# Editing a minibinder against FlgN

The target is the FlgN protein from Planctomycetales.

Target sequence: METEVLASLIEKKFEVLSLLRQLARAQVNIVHDGDTTRLMKLLATKQNLLNQLKQLEQQLDPFRDQDPDSRRWRSQECREQARDMATRCESLLSEIMLIEKQCEGELILRRDTAATRLQGIHSVTQATDAYLSDGPVHSQLDLSSDR

Starting binder: MSEEKEEIKKVIKELASGFDPETAEEIIKVFLQLVEENPEFSKAILEIIKEGEKSGPESIAFLIAQEFQEFINDDLEKYVSKEFEEEEEEEEE

Here is the predicted structure of the unmutated complex.
Amino acid sequence: METEVLASLIEKKFEVLSLLRQLARAQVNIVHDGDTTRLMKLLATKQNLLNQLKQLEQQLDPFRDQDPDSRRWRSQECREQARDMATRCESLLSEIMLIEKQCEGELILRRDTAATRLQGIHSVTQATDAYLSDGPVHSQLDLSSDR
Amino acid sequence: MSEEKEEIKKVIKELASGFDPETAEEIIKVFLQLVEENPEFSKAILEIIKEGEKSGPESIAFLIAQEFQEFINDDLEKYVSKEFEEEEEEEEE
Repeated sequence: METEVLASLIEKKFEVLSLLRQLARAQVNIVHDGDTTRLMKLLATKQNLLNQLKQLEQQLDPFRDQDPDSRRWRSQECREQARDMATRCESLLSEIMLIEKQCEGELILRRDTAATRLQGIHSVTQATDAYLSDGPVHSQLDLSSDR
Repeated sequence: MSEEKEEIKKVIKELASGFDPETAEEIIKVFLQLVEENPEFSKAILEIIKEGEKSGPESIAFLIAQEFQEFINDDLEKYVSKEFEEEEEEEEE
């Protein structure tokens, strides 16, 4: 039945998202360890899962154009189970995005720390002859050595 | 494109060289497919490689990983708003 296909696609989406969450959680530690080689393998694995998600979303799109009330579920329980699974997918994707944005920010911070040291030298040379601060911590209280 | 793709392939092969051959081939395949399908990603990777000639291989690997993560996040964000609207159909009370 068409509703059985829809329910199956939603279940497969949940499985893919569950694996993406596992990878996102594992990535936090890999980024902190600075293991760029392992990070590359992890990112390649994530991309494979993302490609699977894209295929699932393409198969789900025709169902999104339907009137939900026009669908003939085998029972109301089957309809509710599919809806609950779709809601769990939404929550899972939101959680994944929070973790992924954290990982992105940590990578940017690590890169910018090196760039900030170089820019800090440049800025002090042009502005004043005092090195007041080269870090983000206590920016107002790090006005020179006065703290 | 095949010249740029070959340059990217060489760099990715070196980055993946610490893995067994099967894993390295998977990483290379995924990267090359992304480069083929996404011209903006390809351009970003090539710029990193070009600038990395001045900075060294660890910088290249790190910047490529960062660009890859940003690409994944942008792509994932497309699906955050693609939930089924059926969930919004309250069970009418």

Every structure and binding outcome here is predicted, and none is measured.

## The long helix and its tail

Problem 1. Binder Ala65 rests on target Leu39, and Asn73 hydrogen-bonds to target Glu100 and Glu104. What do the edits Ala65→Gly and Asn73→Glu do?

Solution. They are predicted to be harmless, and the parent sequence stays. Gly65 only grazes the target. Glu73 trades hydrogen bonds for a salt bridge with target Lys101, a gain perhaps offset by repulsion from Glu104.

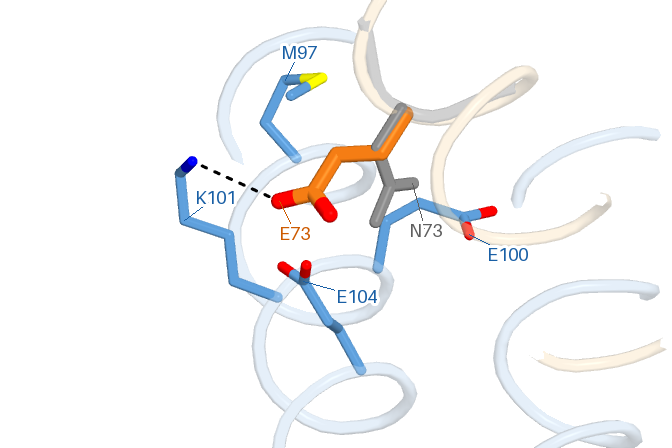
Asn73→Glu, old side chain gray and new orange, with target Glu100, Lys101 and Glu104 in blue. These views use one predicted model apiece and draw its polar contacts as dashes; the text goes by what most predictions agree on, which may be fewer bonds.

Problem 2. Ile72 touches target Leu43, and Glu83 pairs with target Lys13 beside Glu90. How do Ile72→Met and Glu83→Met fare?

Solution. The design ranks worse. Both methionines find additional partners, but the binder shifts, the Lys13 salt bridge disappears, and binder Phe68 leaves target Leu43 and Ala44. These losses may outweigh the new packing.

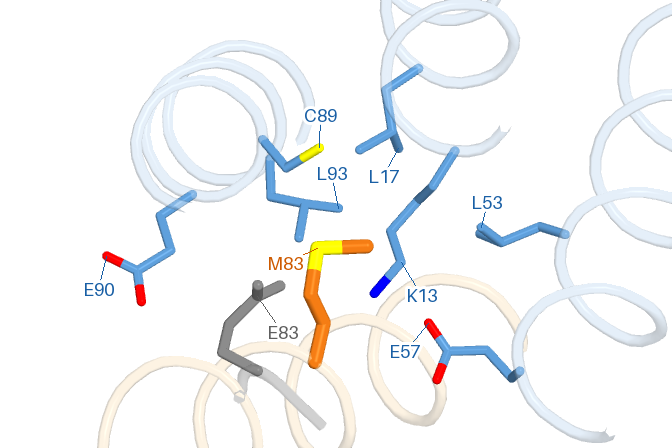
Glu83→Met with target Lys13, Cys89 and Leu93.

Problem 3. Lys82 pairs with target Asp61, while Glu87, in the binder's tail, has no stable partner. What follows from Lys82→Glu and Glu87→Arg?

Solution. The ranking holds level, so the parent sequence stays. Glu82 loses contact and Arg87 bridges to target Glu90, so one charge pair may simply replace another.

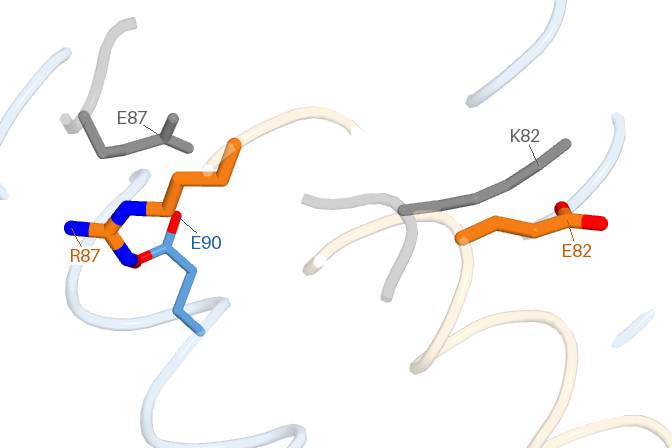
Glu87→Arg and Lys82→Glu with target Glu90.

Problem 4. Ile64 lies against target Met40, and Phe71 brushes target Gln47. What about Ile64→Phe with Phe71→Val?

Solution. Binding is less likely, by the model. Phe64 still touches only Met40, Val71 makes no lasting contact, and binder Gln69 loses its hydrogen bond to target Lys46. Redistributing bulk may disturb how the helix sits.

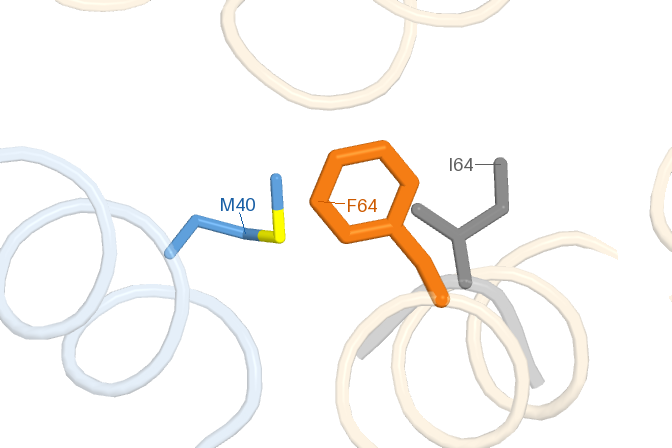
Ile64→Phe with target Met40.

Problem 5. Leu76 contacts target Leu50 and Met97. Glu86 touches target Pro68 and pairs with Arg79. How do Leu76→Ile and Glu86→Asp compare?

Solution. They are predicted to be harmful. Ile76 keeps its partners and adds target Glu100, while Asp86 switches to target Arg71 and Arg83. The contacts give no clear explanation, though isoleucine and aspartate generally favor helices less than the residues they replace.

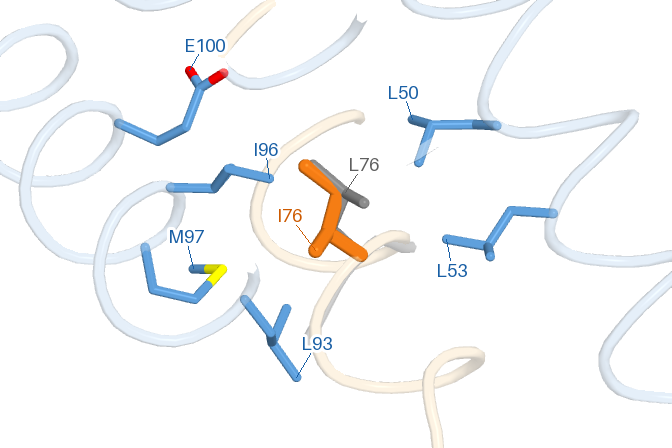
Leu76→Ile with target Leu50, Met97 and Glu100.

Problem 6. Glu83 sits between target Lys13 and Glu90, and the binder's last residue, Glu93, has no settled contact. What do Glu83→Met and Glu93→Val bring?

Solution. This design ranks better and becomes the parent sequence. The binder shifts, placing Met83 against target Glu57 and Leu93. Val93 nestles against target Trp73, Ala82 and Arg83, its backbone hydrogen-bonding to Arg79 and Arg83. A hydrophobic anchor for the tail is a plausible cause, although neither edit is tested alone.

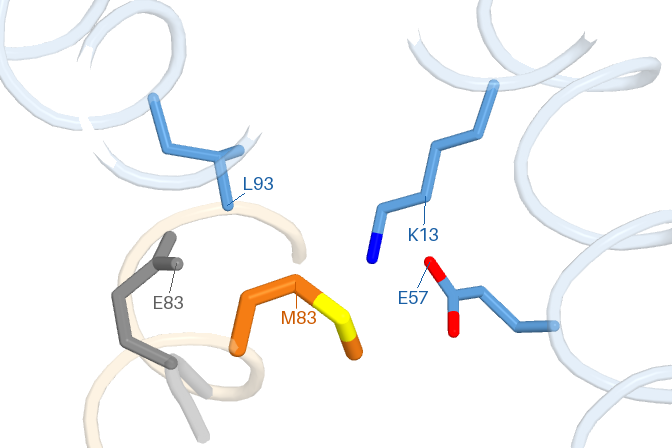
Glu83→Met with target Lys13, Glu57 and Leu93.

## The tail and the helix's polar contacts

Problem 7. Asp75 touches target Leu50 and pairs with Lys54. Binder Glu87 now lies against the like-charged target Glu90. What happens with Asp75→Val and Glu87→Trp?

Solution. The result ranks far worse. Val75 gives up the salt bridge, and the binder moves. Trp87 lands on target Trp73, Ala82 and Arg83, the patch Val93 uses in the parent sequence. Either the lost polar contact or the rearranged tail could be responsible.

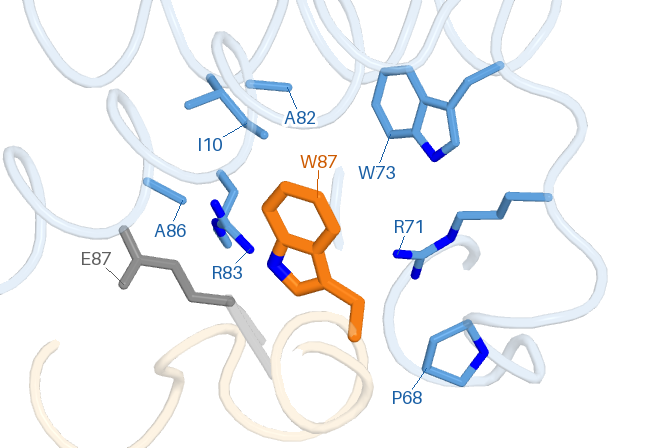
Glu87→Trp with target Trp73, Ala82, Arg83 and Ala86.

Problem 8. Asp20, in a binder loop, stays off the target, while Glu87 adjoins target Glu90. What is the effect of Asp20→Phe and Glu87→Ile?

Solution. By the model, this binder is much less likely to bind. Phe20 finds no target partner, and Ile87 reaches target Leu6 and Arg71 as the pose changes. As in step 7, a hydrophobic residue at 87 may pull the tail out of place.

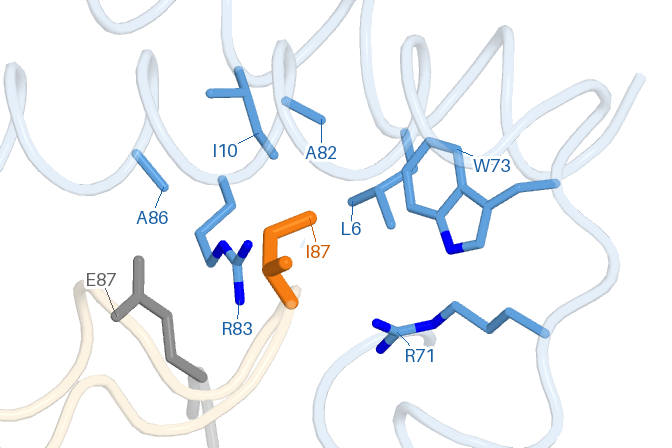
Glu87→Ile with target Leu6 and Arg71.

Problem 9. Glu70 grazes target Arg111, and Glu77 pairs with target Lys101 near Glu104. How does the binder respond to Glu70→Pro and Glu77→Lys?

Solution. The prediction is that they are very harmful. Pro70 makes no contact, and Lys77 pairs with Glu104 instead of Lys101. Proline lacks the backbone hydrogen a helix needs, which could explain the drop, as could the lost Lys101 pairing.

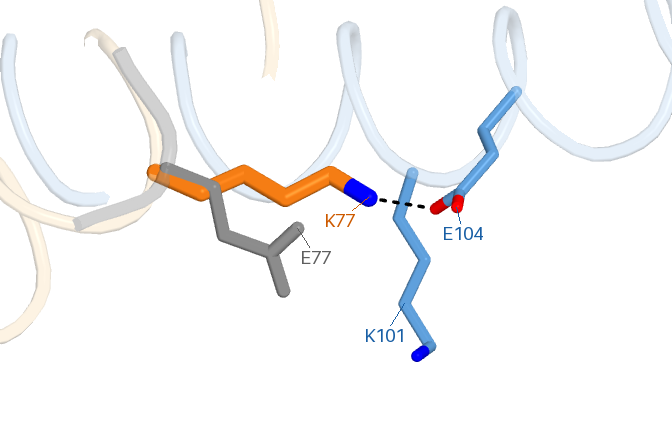
Glu77→Lys with target Lys101 and Glu104.

Problem 10. Phe62 skims target Thr36, and binder Glu90 has no regular partner. What comes of Phe62→His and Glu90→Gln?

Solution. The rank is about the same, and the parent sequence stands. His62 contacts target Leu107 and Arg111, hydrogen-bonding to the Leu107 backbone, while Gln90 brushes target Arg83. Binder Gln66 loses its packing on Arg111, perhaps cancelling the gain.

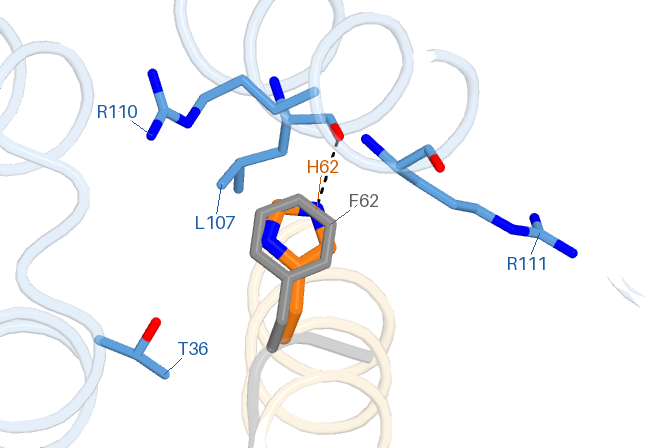
Phe62→His with target Thr36, Leu107 and Arg111.

Problem 11. Glu77 pairs with target Lys101, and Val93 occupies the target's Trp73 patch. What if both shorten, through Glu77→Asp and Val93→Ala?

Solution. The design ranks far worse. Asp77 loses the salt bridge, Ala93 comes off the target, and the binder shifts. Both side chains may be too short for their sites.

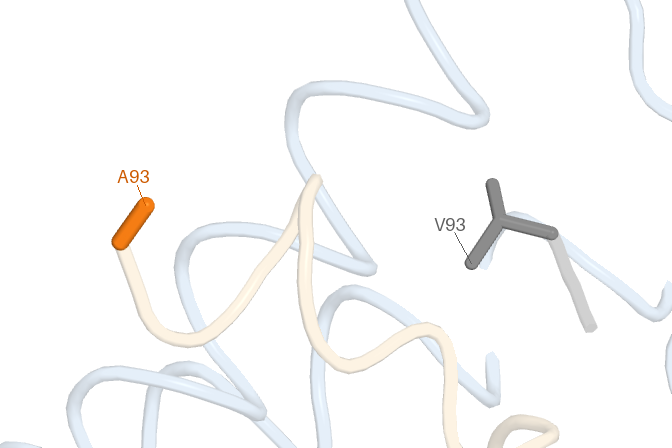
Val93→Ala, with no target residue near enough to draw.

Problem 12. Leu76 now touches target Leu50 and Glu100, with Val93 on the Trp73 patch. Where do Leu76→Tyr and Val93→Gln lead?

Solution. Predicted binding becomes much less likely. In a shifted pose, Tyr76 spreads onto target Leu93, Ile96 and Met97 and hydrogen-bonds to Glu100, but Gln93 detaches. Together with step 11, this suggests the tail anchor matters, though the bulky tyrosine may also be costly.

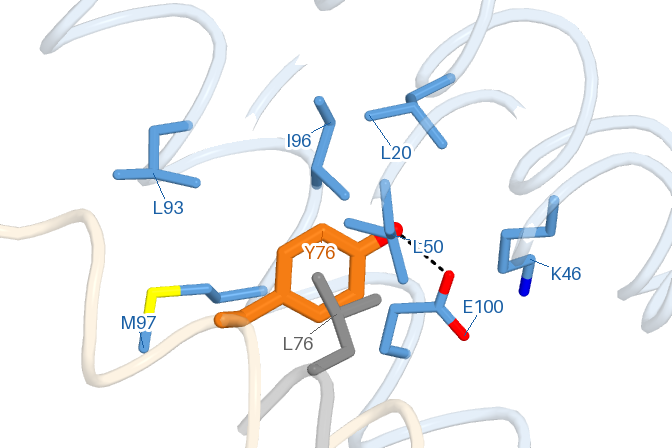
Leu76→Tyr with target Leu50, Leu93, Ile96, Met97 and Glu100.

Problem 13. Glu77 pairs with target Lys101, and Glu91 with target Arg64. What do Glu77→Pro and Glu91→Thr do?

Solution. The edited binder ranks worse. It shifts, with Pro77 resting on target Met97 and Thr91 unattached. Losing the salt bridges probably hurts, and proline may strain the helix.

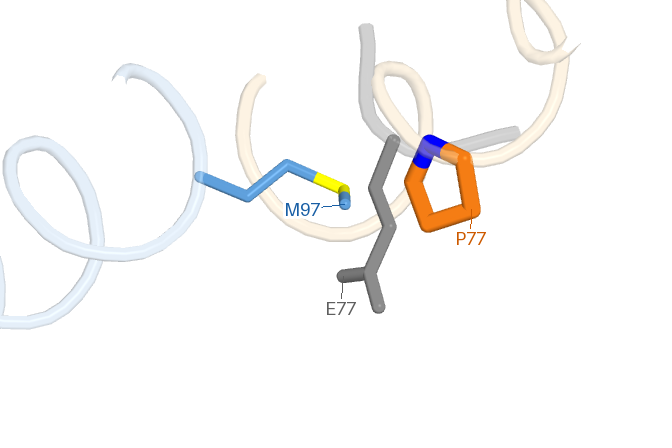
Glu77→Pro with target Met97.

## Along the paired contact helices

Problem 14. Ile27, on the binder's second helix, touches target Met40 and Lys41. Asp75 meets target Leu50 and Lys54. How do Ile27→Tyr and Asp75→Gln fare?

Solution. The edits are predicted to be helpful, and both enter the parent sequence. Tyr27 covers target Met40 and Ala44. Gln75 keeps Leu50 and hydrogen-bonds to target Gln47 and Lys54. The ring's broad face, the amide's longer reach, or both may account for the gain.

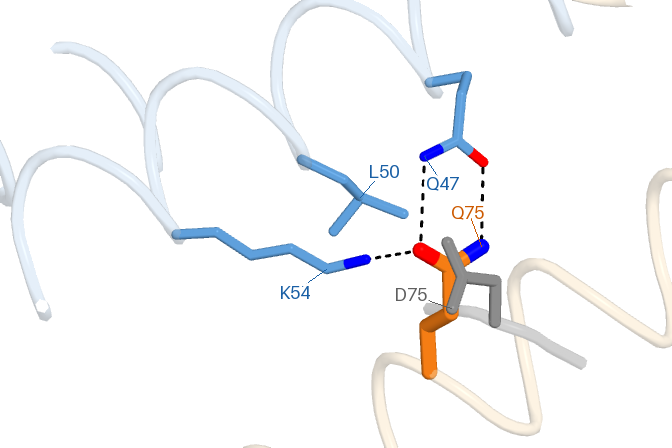
Asp75→Gln with target Gln47, Leu50 and Lys54.

Problem 15. Gln66 lies against target Leu107 and Arg111, while Glu89 holds no target contact. What follows from Gln66→Val and Glu89→Leu?

Solution. Binding is more likely, by the model, and this becomes the parent sequence. Val66 keeps Leu107, Leu89 stays unattached, and binder Glu70 gains a salt bridge with target Arg111. Valine may suit the nonpolar Leu107 while freeing the arginine, though the edits are not separated.

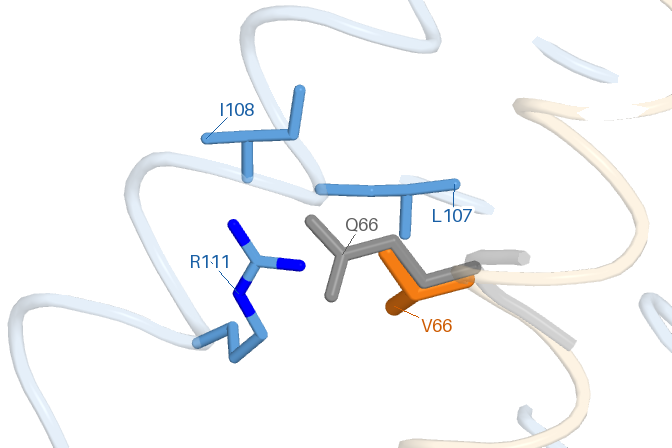
Gln66→Val with target Leu107, Ile108 and Arg111.

Problem 16. Tyr79 contacts target Leu53 and Leu93 and hydrogen-bonds to Glu57. Val80 touches target Leu93 and Met97. What about Tyr79→Met and Val80→Met?

Solution. The ranking is essentially unchanged, so the parent sequence stays. Met79 contacts target Leu50, Leu53 and Lys54, and Met80 contacts target Ser94 and Met97. New packing may balance the lost hydrogen bond.

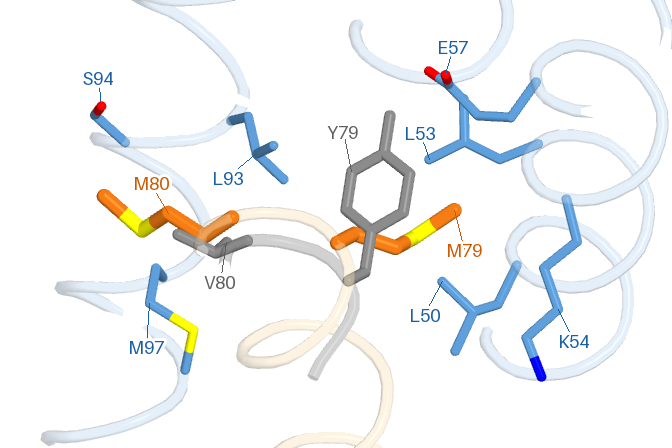
Tyr79→Met and Val80→Met with target Leu50, Leu53, Lys54, Ser94 and Met97.

## The whole interface

The best design comes from step 15 and carries Ile27→Tyr, Gln66→Val, Asp75→Gln, Glu83→Met, Glu89→Leu and Glu93→Val. It ranks far better than the start, with a confidently predicted interface.

Final binder: MSEEKEEIKKVIKELASGFDPETAEEYIKVFLQLVEENPEFSKAILEIIKEGEKSGPESIAFLIAVEFQEFINDQLEKYVSKMFEEEELEEEV

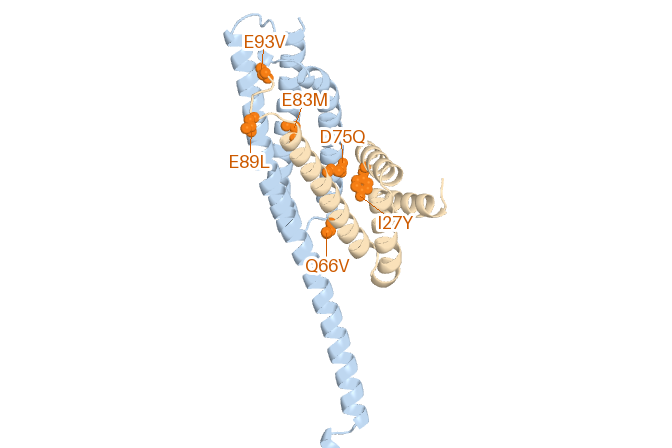
The final complex, with the target pale blue, the binder pale orange and changed side chains as orange spheres.

The predictions favor a long hydrophobic contact: binder Phe19 and Tyr27 on target Met40, Phe68 and Ile72 on target Leu43, Leu76 and Val80 on target Met97, and Val66 on target Leu107. Methionines at binder positions 79 and 80 appear tolerated. In the tail, the model prefers valine at 93 against target Trp73.

Polar side chains with enough reach complete the predicted interface: binder Gln69 to target Gln27, Lys46 and Glu100, Gln75 to target Gln47 and Lys54, Glu77 to target Lys101, and Glu70 to target Arg111.

Since all edits come in pairs, the cautions are inferences. The predictions disfavor proline in the long helix, hydrophobic residues at binder position 87, and edits that release Glu77 or Val93 from their partners. Extra contacts alone are a poor guide when they come with a shift that breaks existing ones.